Nanobody changes against a Limnospira HEAT repeat protein

The target is a HEAT repeat domain-containing protein from Limnospira, possibly a single domain of it: MMKDKCIDELIDILETTTDERTRRRAAENLGQIGKGNKTAISALVNLLETTTDKSTRIQAAENLGQIHPELGREWLAHPFTLTKPSDSAVY

The starting nanobody, numbered sequentially like the target: EVQLVESGGGLVQAGGSLRLFCAASGFEFEFYSMAWLRQAPGKRREWVALIRVLGGTEYADSVKDRFTISRDNAKNTVSLQMNSLKPEDTAIYFCARILFLRVDLWGQGTQVTVSS

Predicted structure:
């Protein structure tokens, strides 16, 4: 219960912040407390797929590997993100 | 076995509606973005709609406001509600699994034919 509330607050930071350092810190904290938490895993995957900042992508991938090793291995197998499929993005 | 199976295609008159379904199996569906693409005769495969892991959606301009993509993580399904269909929507529609902005798994496709 308390850990889930912290995870929800970290995800809210990811969604609302305009500062990439703050976003990376939130991603790092999700990697530390998000073991076994599906919401934390989903948030890091979403961050990997939506971020344009290279440092944030690296941080998100590292922390995803800590809380879901299989998806982390799939990232390592294809270490560079391909171009998004559309220019009409609403997220 | 890891697979995507589409259904719901068919013949419909212009102005009508169809709902496509995609059943996913063999993987942790909730961690993947999902998409619908289509290929009309003699044309390249094109993006139709995307639904992200956290529910964000994206549509091709040609289908915006007529089509709605949705997902059900409890049932491992992706749906495409297609309203106000036009003959130019005639195509084979494919379900696709997206990981890290790449299609890494395709369904076999379902035919949609819109007659005038």
């Amino acid at each position: 219960m308390m850990k889930d509330k912290c995870i929800d607050e970290l995800i809210d930071i990811l969604e609302t912040t305009t500062d990439e350092r703050t976003r990376r810190r939130a991603a790092e904290n999700l990697g530390q407390i998000g073991k076994g938490n599906k919401t934390a895993i989903s948030a890091l995957v979403n961050l990997l797929e939506t971020t344009t900042d290279k440092s944030t992508r690296i941080q998100a991938a590292e922390n995803l590997g800590q809380i879901h090793p299989e998806l982390g291995r799939e990232w390592l197998a294809h270490p560079f993100t391909l171009t998004k499929p559309s220019d009409s993005a609403v997220y | 076995e890891v697979q995507l199976v589409e259904s719901g295609g068919g013949l419909v008159q212009a102005g009508g509606s169809l709902r496509l379904f995609c059943a996913a199996s063999g993987f942790e569906f909730e961690f993947y973005s999902m998409a619908w693409l289509r290929q009309a005769p003699g044309k390249r495969r094109e993006w139709v709609a995307l639904i992200r892991v956290l529910g964000g959606t994206e549509y091709a301009d040609s289908v915006k406001d007529r089509f709605t993509i949705s997902r059900d993580n409890a049932k491992n399904t992706v749906s495409l509600q297609m309203n106000s269909l036009k003959p130019e929507d005639t195509a084979i529609y494919f379900c696709a699994r997206i990981l890290f902005l790449r299609v890494d798994l395709w369904g076999q496709g379902t035919q949609v034919t819109v007659s005038s």

All structures and binding outcomes here are predicted, not measured.

What does F31L+L54V+R102G do to the starting design? Predicted affinity decreases. The binder's Phe31 lies against target Lys38, Ile41, His68 and Leu71, its Leu54 against Ser42 and Asn46, and its Arg102 grazes His78. Shrinking all three may remove support, but the mutant cannot be placed reliably.

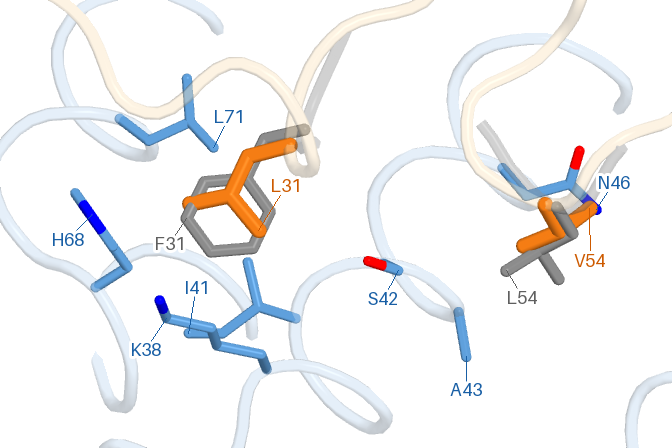
F31L and L54V near target Lys38, Ile41, Ser42 and Asn46, with old side chains gray, new ones orange and target residues blue. Here and below, any dashes link polar atoms that lie close in one sampled model; only those that persist from model to model count as bonds in the text.

How does L54F fare alone? It is a poorer predicted binder. This CDR2 side chain keeps target Ser42 but trades Asn46 for Ala43, while the binder's Val53 picks up Asn46. The ring probably fits this helix surface less well than leucine.

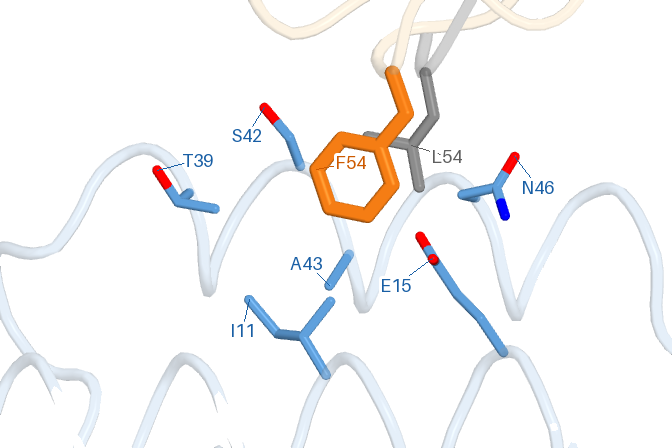
L54F beside target Ser42, Ala43 and Asn46.

What about L54I+L101V? Predicted affinity holds level, so the start remains the incumbent. The binder's Ile54 preserves leucine's contacts. In CDR3, Val101 exchanges target Glu49, Leu82 and Lys84 for Pro85, and Leu99 gains Trp75 and His78.

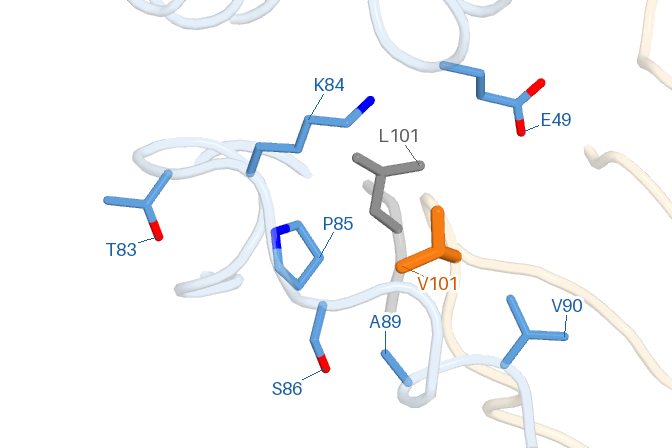
L101V with target Glu49, Lys84 and Pro85.

Where does Y32Q+Y59M+I98E lead? The mutant underperforms in silico and has no dependable binding position. The binder's Tyr32 only brushes target Leu71 and Glu74, Ile98 brushes Glu49, and Tyr59 makes no lasting contact. A new acid near Glu49 could be repelled, but that is conjecture.

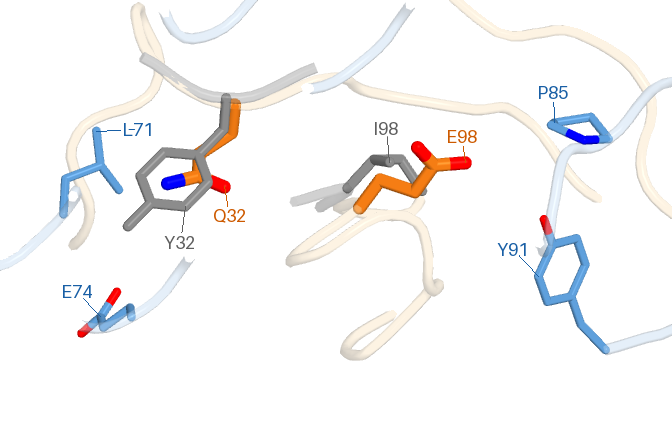
I98E and Y32Q with target Leu71, Glu74, Pro85 and Tyr91.

What comes of Y32H+E58N+L101G? By the model, it is about as likely to bind, and is not kept. The nanobody shifts: His32 and Asn58 sit free of the target, giving up a hydrogen bond to Ser86, and Leu99 leaves Glu74. The binder's Gly101 forms a backbone hydrogen bond to target Thr83, suggesting leucine is dispensable here.

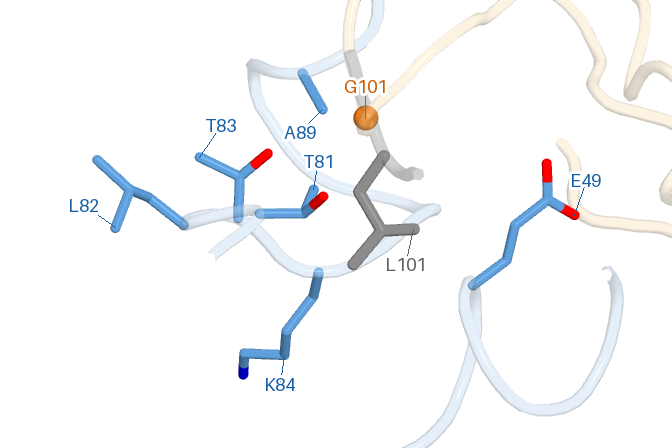
L101G near target Leu82, Thr83 and Lys84.

And L54N+E58I? Predicted affinity drops. The changes replace the binder's leucine against target Ser42 and Asn46 and its hydrogen-bond partner for Ser86. With no trustworthy arrangement to inspect, the cause stays open.

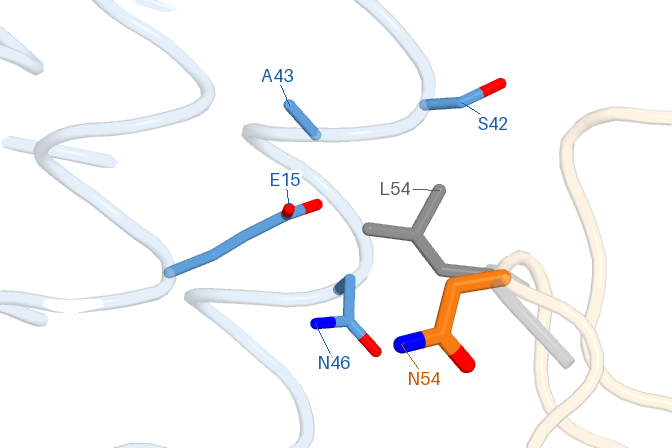
L54N beside target Ser42 and Asn46.

What is the effect of F31L+V53S+L54T+R102L? This is a far poorer predicted binder, and its placement is uncertain. The binder's Val53 and Leu54 cover target Ser42, Val45 and Asn46. Making both polar while trimming Phe31 plausibly weakens the hold on that helix; the part played by binder position 102 is unknown.

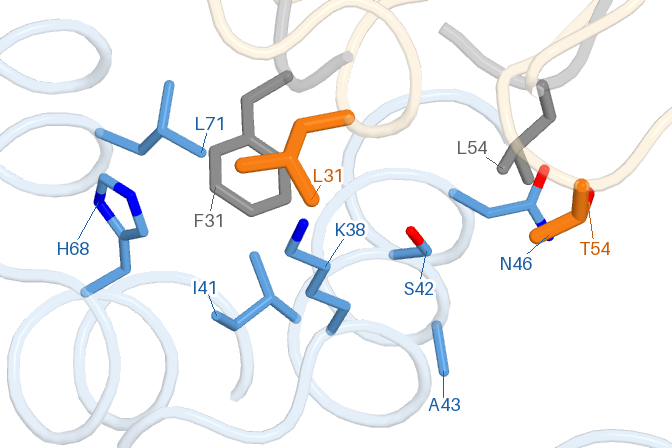
F31L and L54T with target Ile41, Ser42, Asn46 and Leu71.

What happens with L101D? Predicted affinity increases, making this the incumbent. The binder's Leu101 rested on target Glu49, Leu82 and Lys84, whereas Asp101 only skims the loop around Thr83 and Pro85. Binder Leu99 gains Trp75 and His78, and Phe100 gains Phe80. CDR3 may settle better with a small polar residue here; resettling alone is an incomplete explanation, since Leu99 made the same gains in the valine mutant.

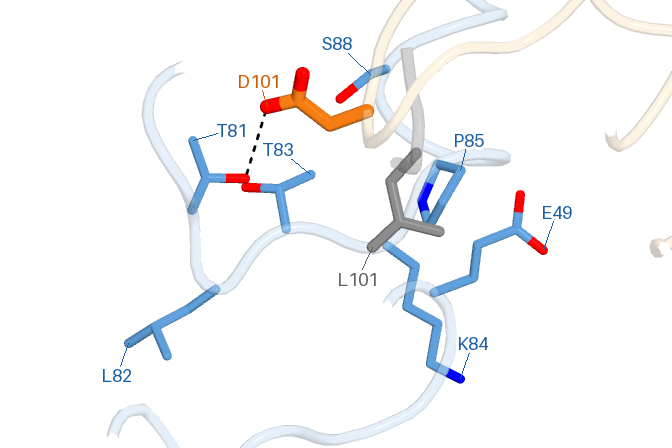
L101D with target Glu49, Thr83, Lys84 and Pro85.

How does F100N+D104T compare? It outperforms in silico and takes over as incumbent. The binder's Phe100 had come to lie against target Arg57, Trp75 and Phe80; Asn100 keeps Trp75 and hydrogen-bonds to Arg57. Binder Thr104 makes no lasting contact but removes a negative charge near target Glu74. Either the new bond or the eased repulsion could be responsible.

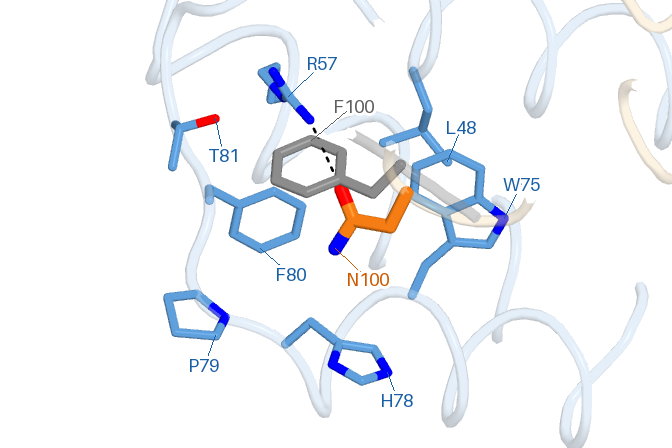
F100N among target Arg57, Trp75 and Phe80.

What does R52E+R102K bring? The mutant is less likely to bind, by the model. The binder's Arg52 lightly touched target Glu49 and Thr50, while Glu52 presses its charge against Glu49. Binder Lys102 meets His78 more loosely than arginine did, Asp101 loses Pro85, and framework Glu46 nears target Asp87. Repulsion or looser CDR3 contact may contribute.

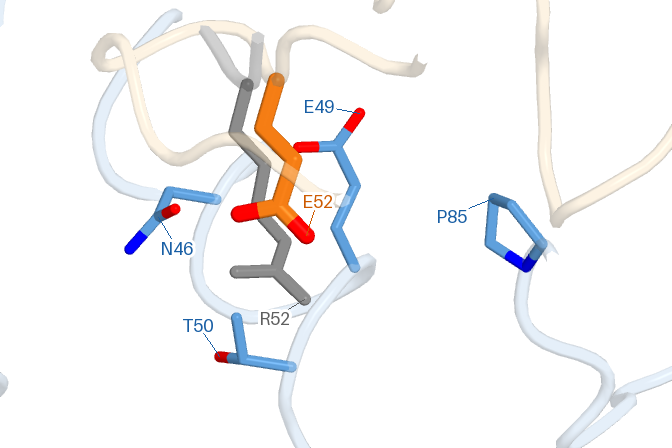
R52E near target Glu49 and Thr50.

Does L99I make a difference? Predicted affinity is essentially unchanged, and the incumbent stays. Both side chains rest on target Glu74 and Trp75, so similar hydrophobic bulk seems to serve equally, even though binder Arg52 gains Glu49 and Asn100 bonds to the His78 backbone.

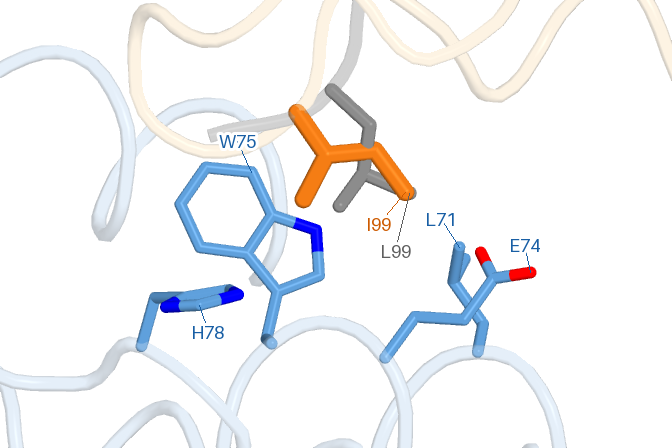
L99I beside target Glu74 and Trp75.

How does G56N+E58D+I98T turn out? It is a better predicted binder and is carried forward. Binder positions 56 and 98 have no lasting target contact before or after, and Asp58 leaves Ser86 to graze Lys84 and Pro85. Binder Arg52 and Val53 now reach target Glu49, so the benefit may be indirect; the contacts explain little.

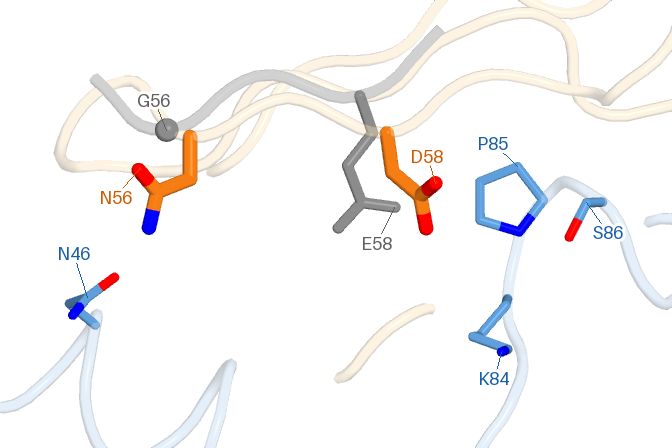
E58D and G56N with target Asn46, Lys84, Pro85 and Ser86.

What follows from F31L+Y32F+L50I+L54D? Predicted affinity decreases sharply. The binder's Leu31 adds target Ser42 but loses Lys38 and His68, and Phe32 lacks the hydroxyl that by now bonded to Glu74. Binder Ile50 retains Pro85, but Asp54 hardly reaches Asn46, Glu30 loosens on Lys38 and Val53 leaves Ser42. The losses across CDR1 and CDR2 probably add up.

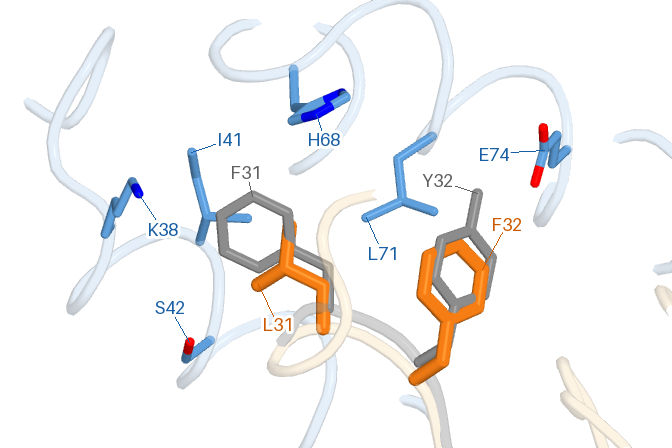
F31L and Y32F with target Lys38, Ile41, His68, Leu71 and Glu74.

What about L54S by itself? It underperforms in silico. The binder's Ser54 hydrogen-bonds to target Asn46 but gives up Ser42, while Asp58 gains a salt bridge to Lys84. These polar links apparently do not replace leucine's nonpolar coverage.

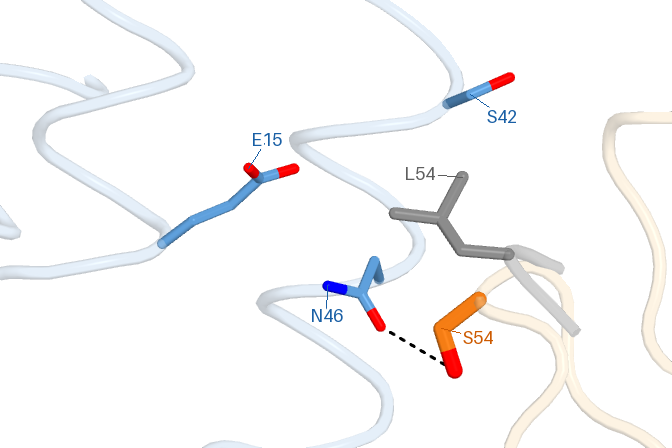
L54S beside target Ser42 and Asn46.

Where does R52E+D58Q+L99I+D101N land? By the model, it is more likely to bind, and it becomes the incumbent. The binder's Asn101 turns a glancing contact into a hydrogen bond with the target's Thr83 backbone, Gln58 settles on Pro85, and Ile99 keeps leucine's partners. Framework Leu37, Arg45 and Glu46 engage the target's tail at Tyr91 and Ala89. Binder Glu52 again crowds Glu49, so that like-charge pairing is evidently tolerable here. No single change can claim the gain.

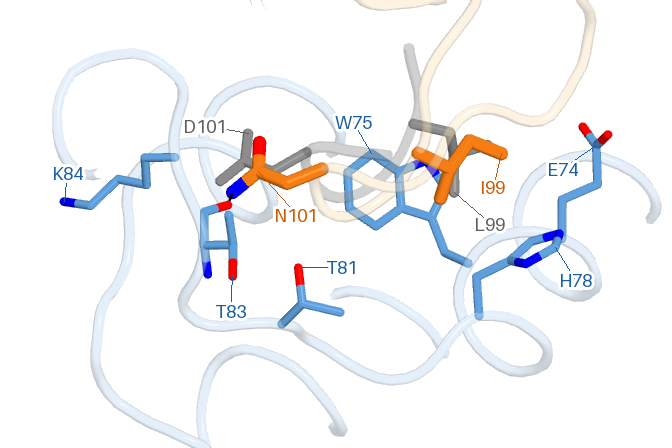
D101N and L99I with target Glu74, Trp75, His78 and Thr83.

What does E28Y+L54E do? It underperforms by a wide margin in silico. The binder's Tyr28 only brushes target His68, where glutamate made a hydrogen bond, although Glu54 still meets Asn46. Framework Leu37, Arg45 and Trp47 lose contacts with target Tyr91 and Ala89, suggesting that the disturbance spreads across the interface.

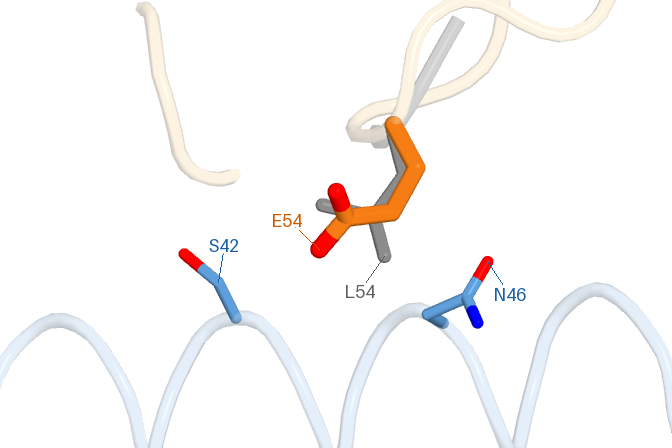
L54E near target Ser42 and Asn46.

How does I99V fare? Predicted affinity decreases. The shorter valine keeps target Glu74 and Trp75 but misses His78, which binder Arg102 now hydrogen-bonds. The framework rearranges around target Val90 and loses its backbone bond to Tyr91. Valine is probably too small for this site.

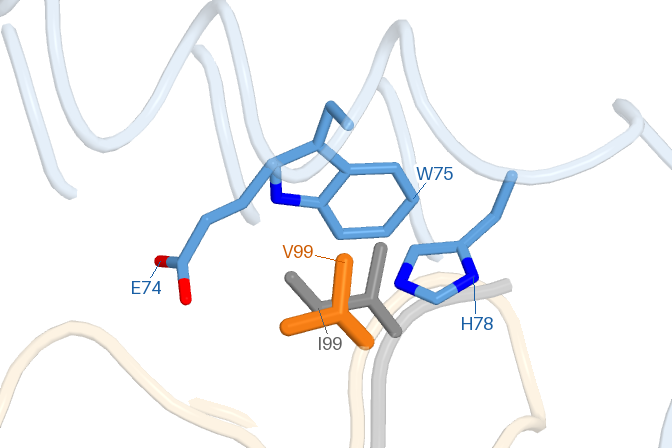
I99V with target Glu74, Trp75 and His78.

The best design overall is the R52E+D58Q+L99I+D101N mutant, a far better predicted binder than the start, with a confidently modelled interface. Relative to the start it carries R52E+G56N+E58Q+I98T+L99I+F100N+L101N+D104T.

Its sequence: EVQLVESGGGLVQAGGSLRLFCAASGFEFEFYSMAWLRQAPGKRREWVALIEVLGNTQYADSVKDRFTISRDNAKNTVSLQMNSLKPEDTAIYFCARTINNRVTLWGQGTQVTVSS

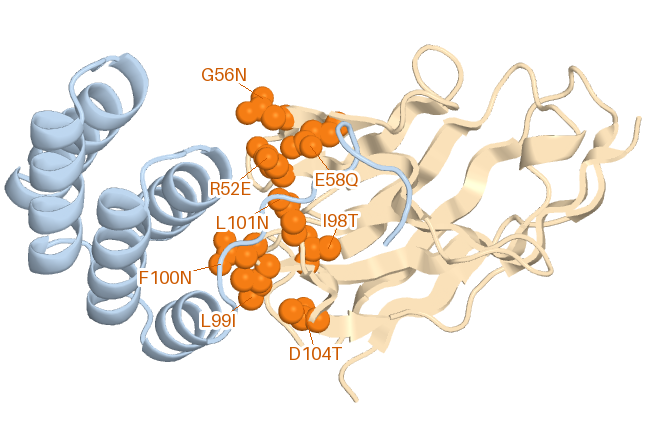
The whole final complex, with the target pale blue, the binder pale orange and side chains that differ from the start as orange spheres.

What, then, does this target want? Along its helices, the predictions favor nonpolar cover: binder Phe31 against target Ile41 and Leu71, Val53 against Val45, leucine or perhaps isoleucine at 54 against Asn46, and either of those at 99 against Trp75 and His78. Polar links surround these, from binder Glu28 to target His68, Glu30 to Lys38, Ser33 to Glu49, and Tyr32 and Arg97 to Glu74. The evidence for keeping the CDR1 residues comes only from combined changes and modelled contacts.

Toward the target's loop, the predictions favor small polar residues at binder position 101 and, in combination with other changes, Asn100 facing Arg57 and an uncharged residue at 104. The binder's framework, including Leu37, Arg45, Trp47 and Trp106, holds the target's tail from Ala89 to Tyr91. The predictions disfavor phenylalanine or serine at binder position 54 and valine at 99, and every mutant with a polar residue at 54 or leucine at 31 does worse in silico.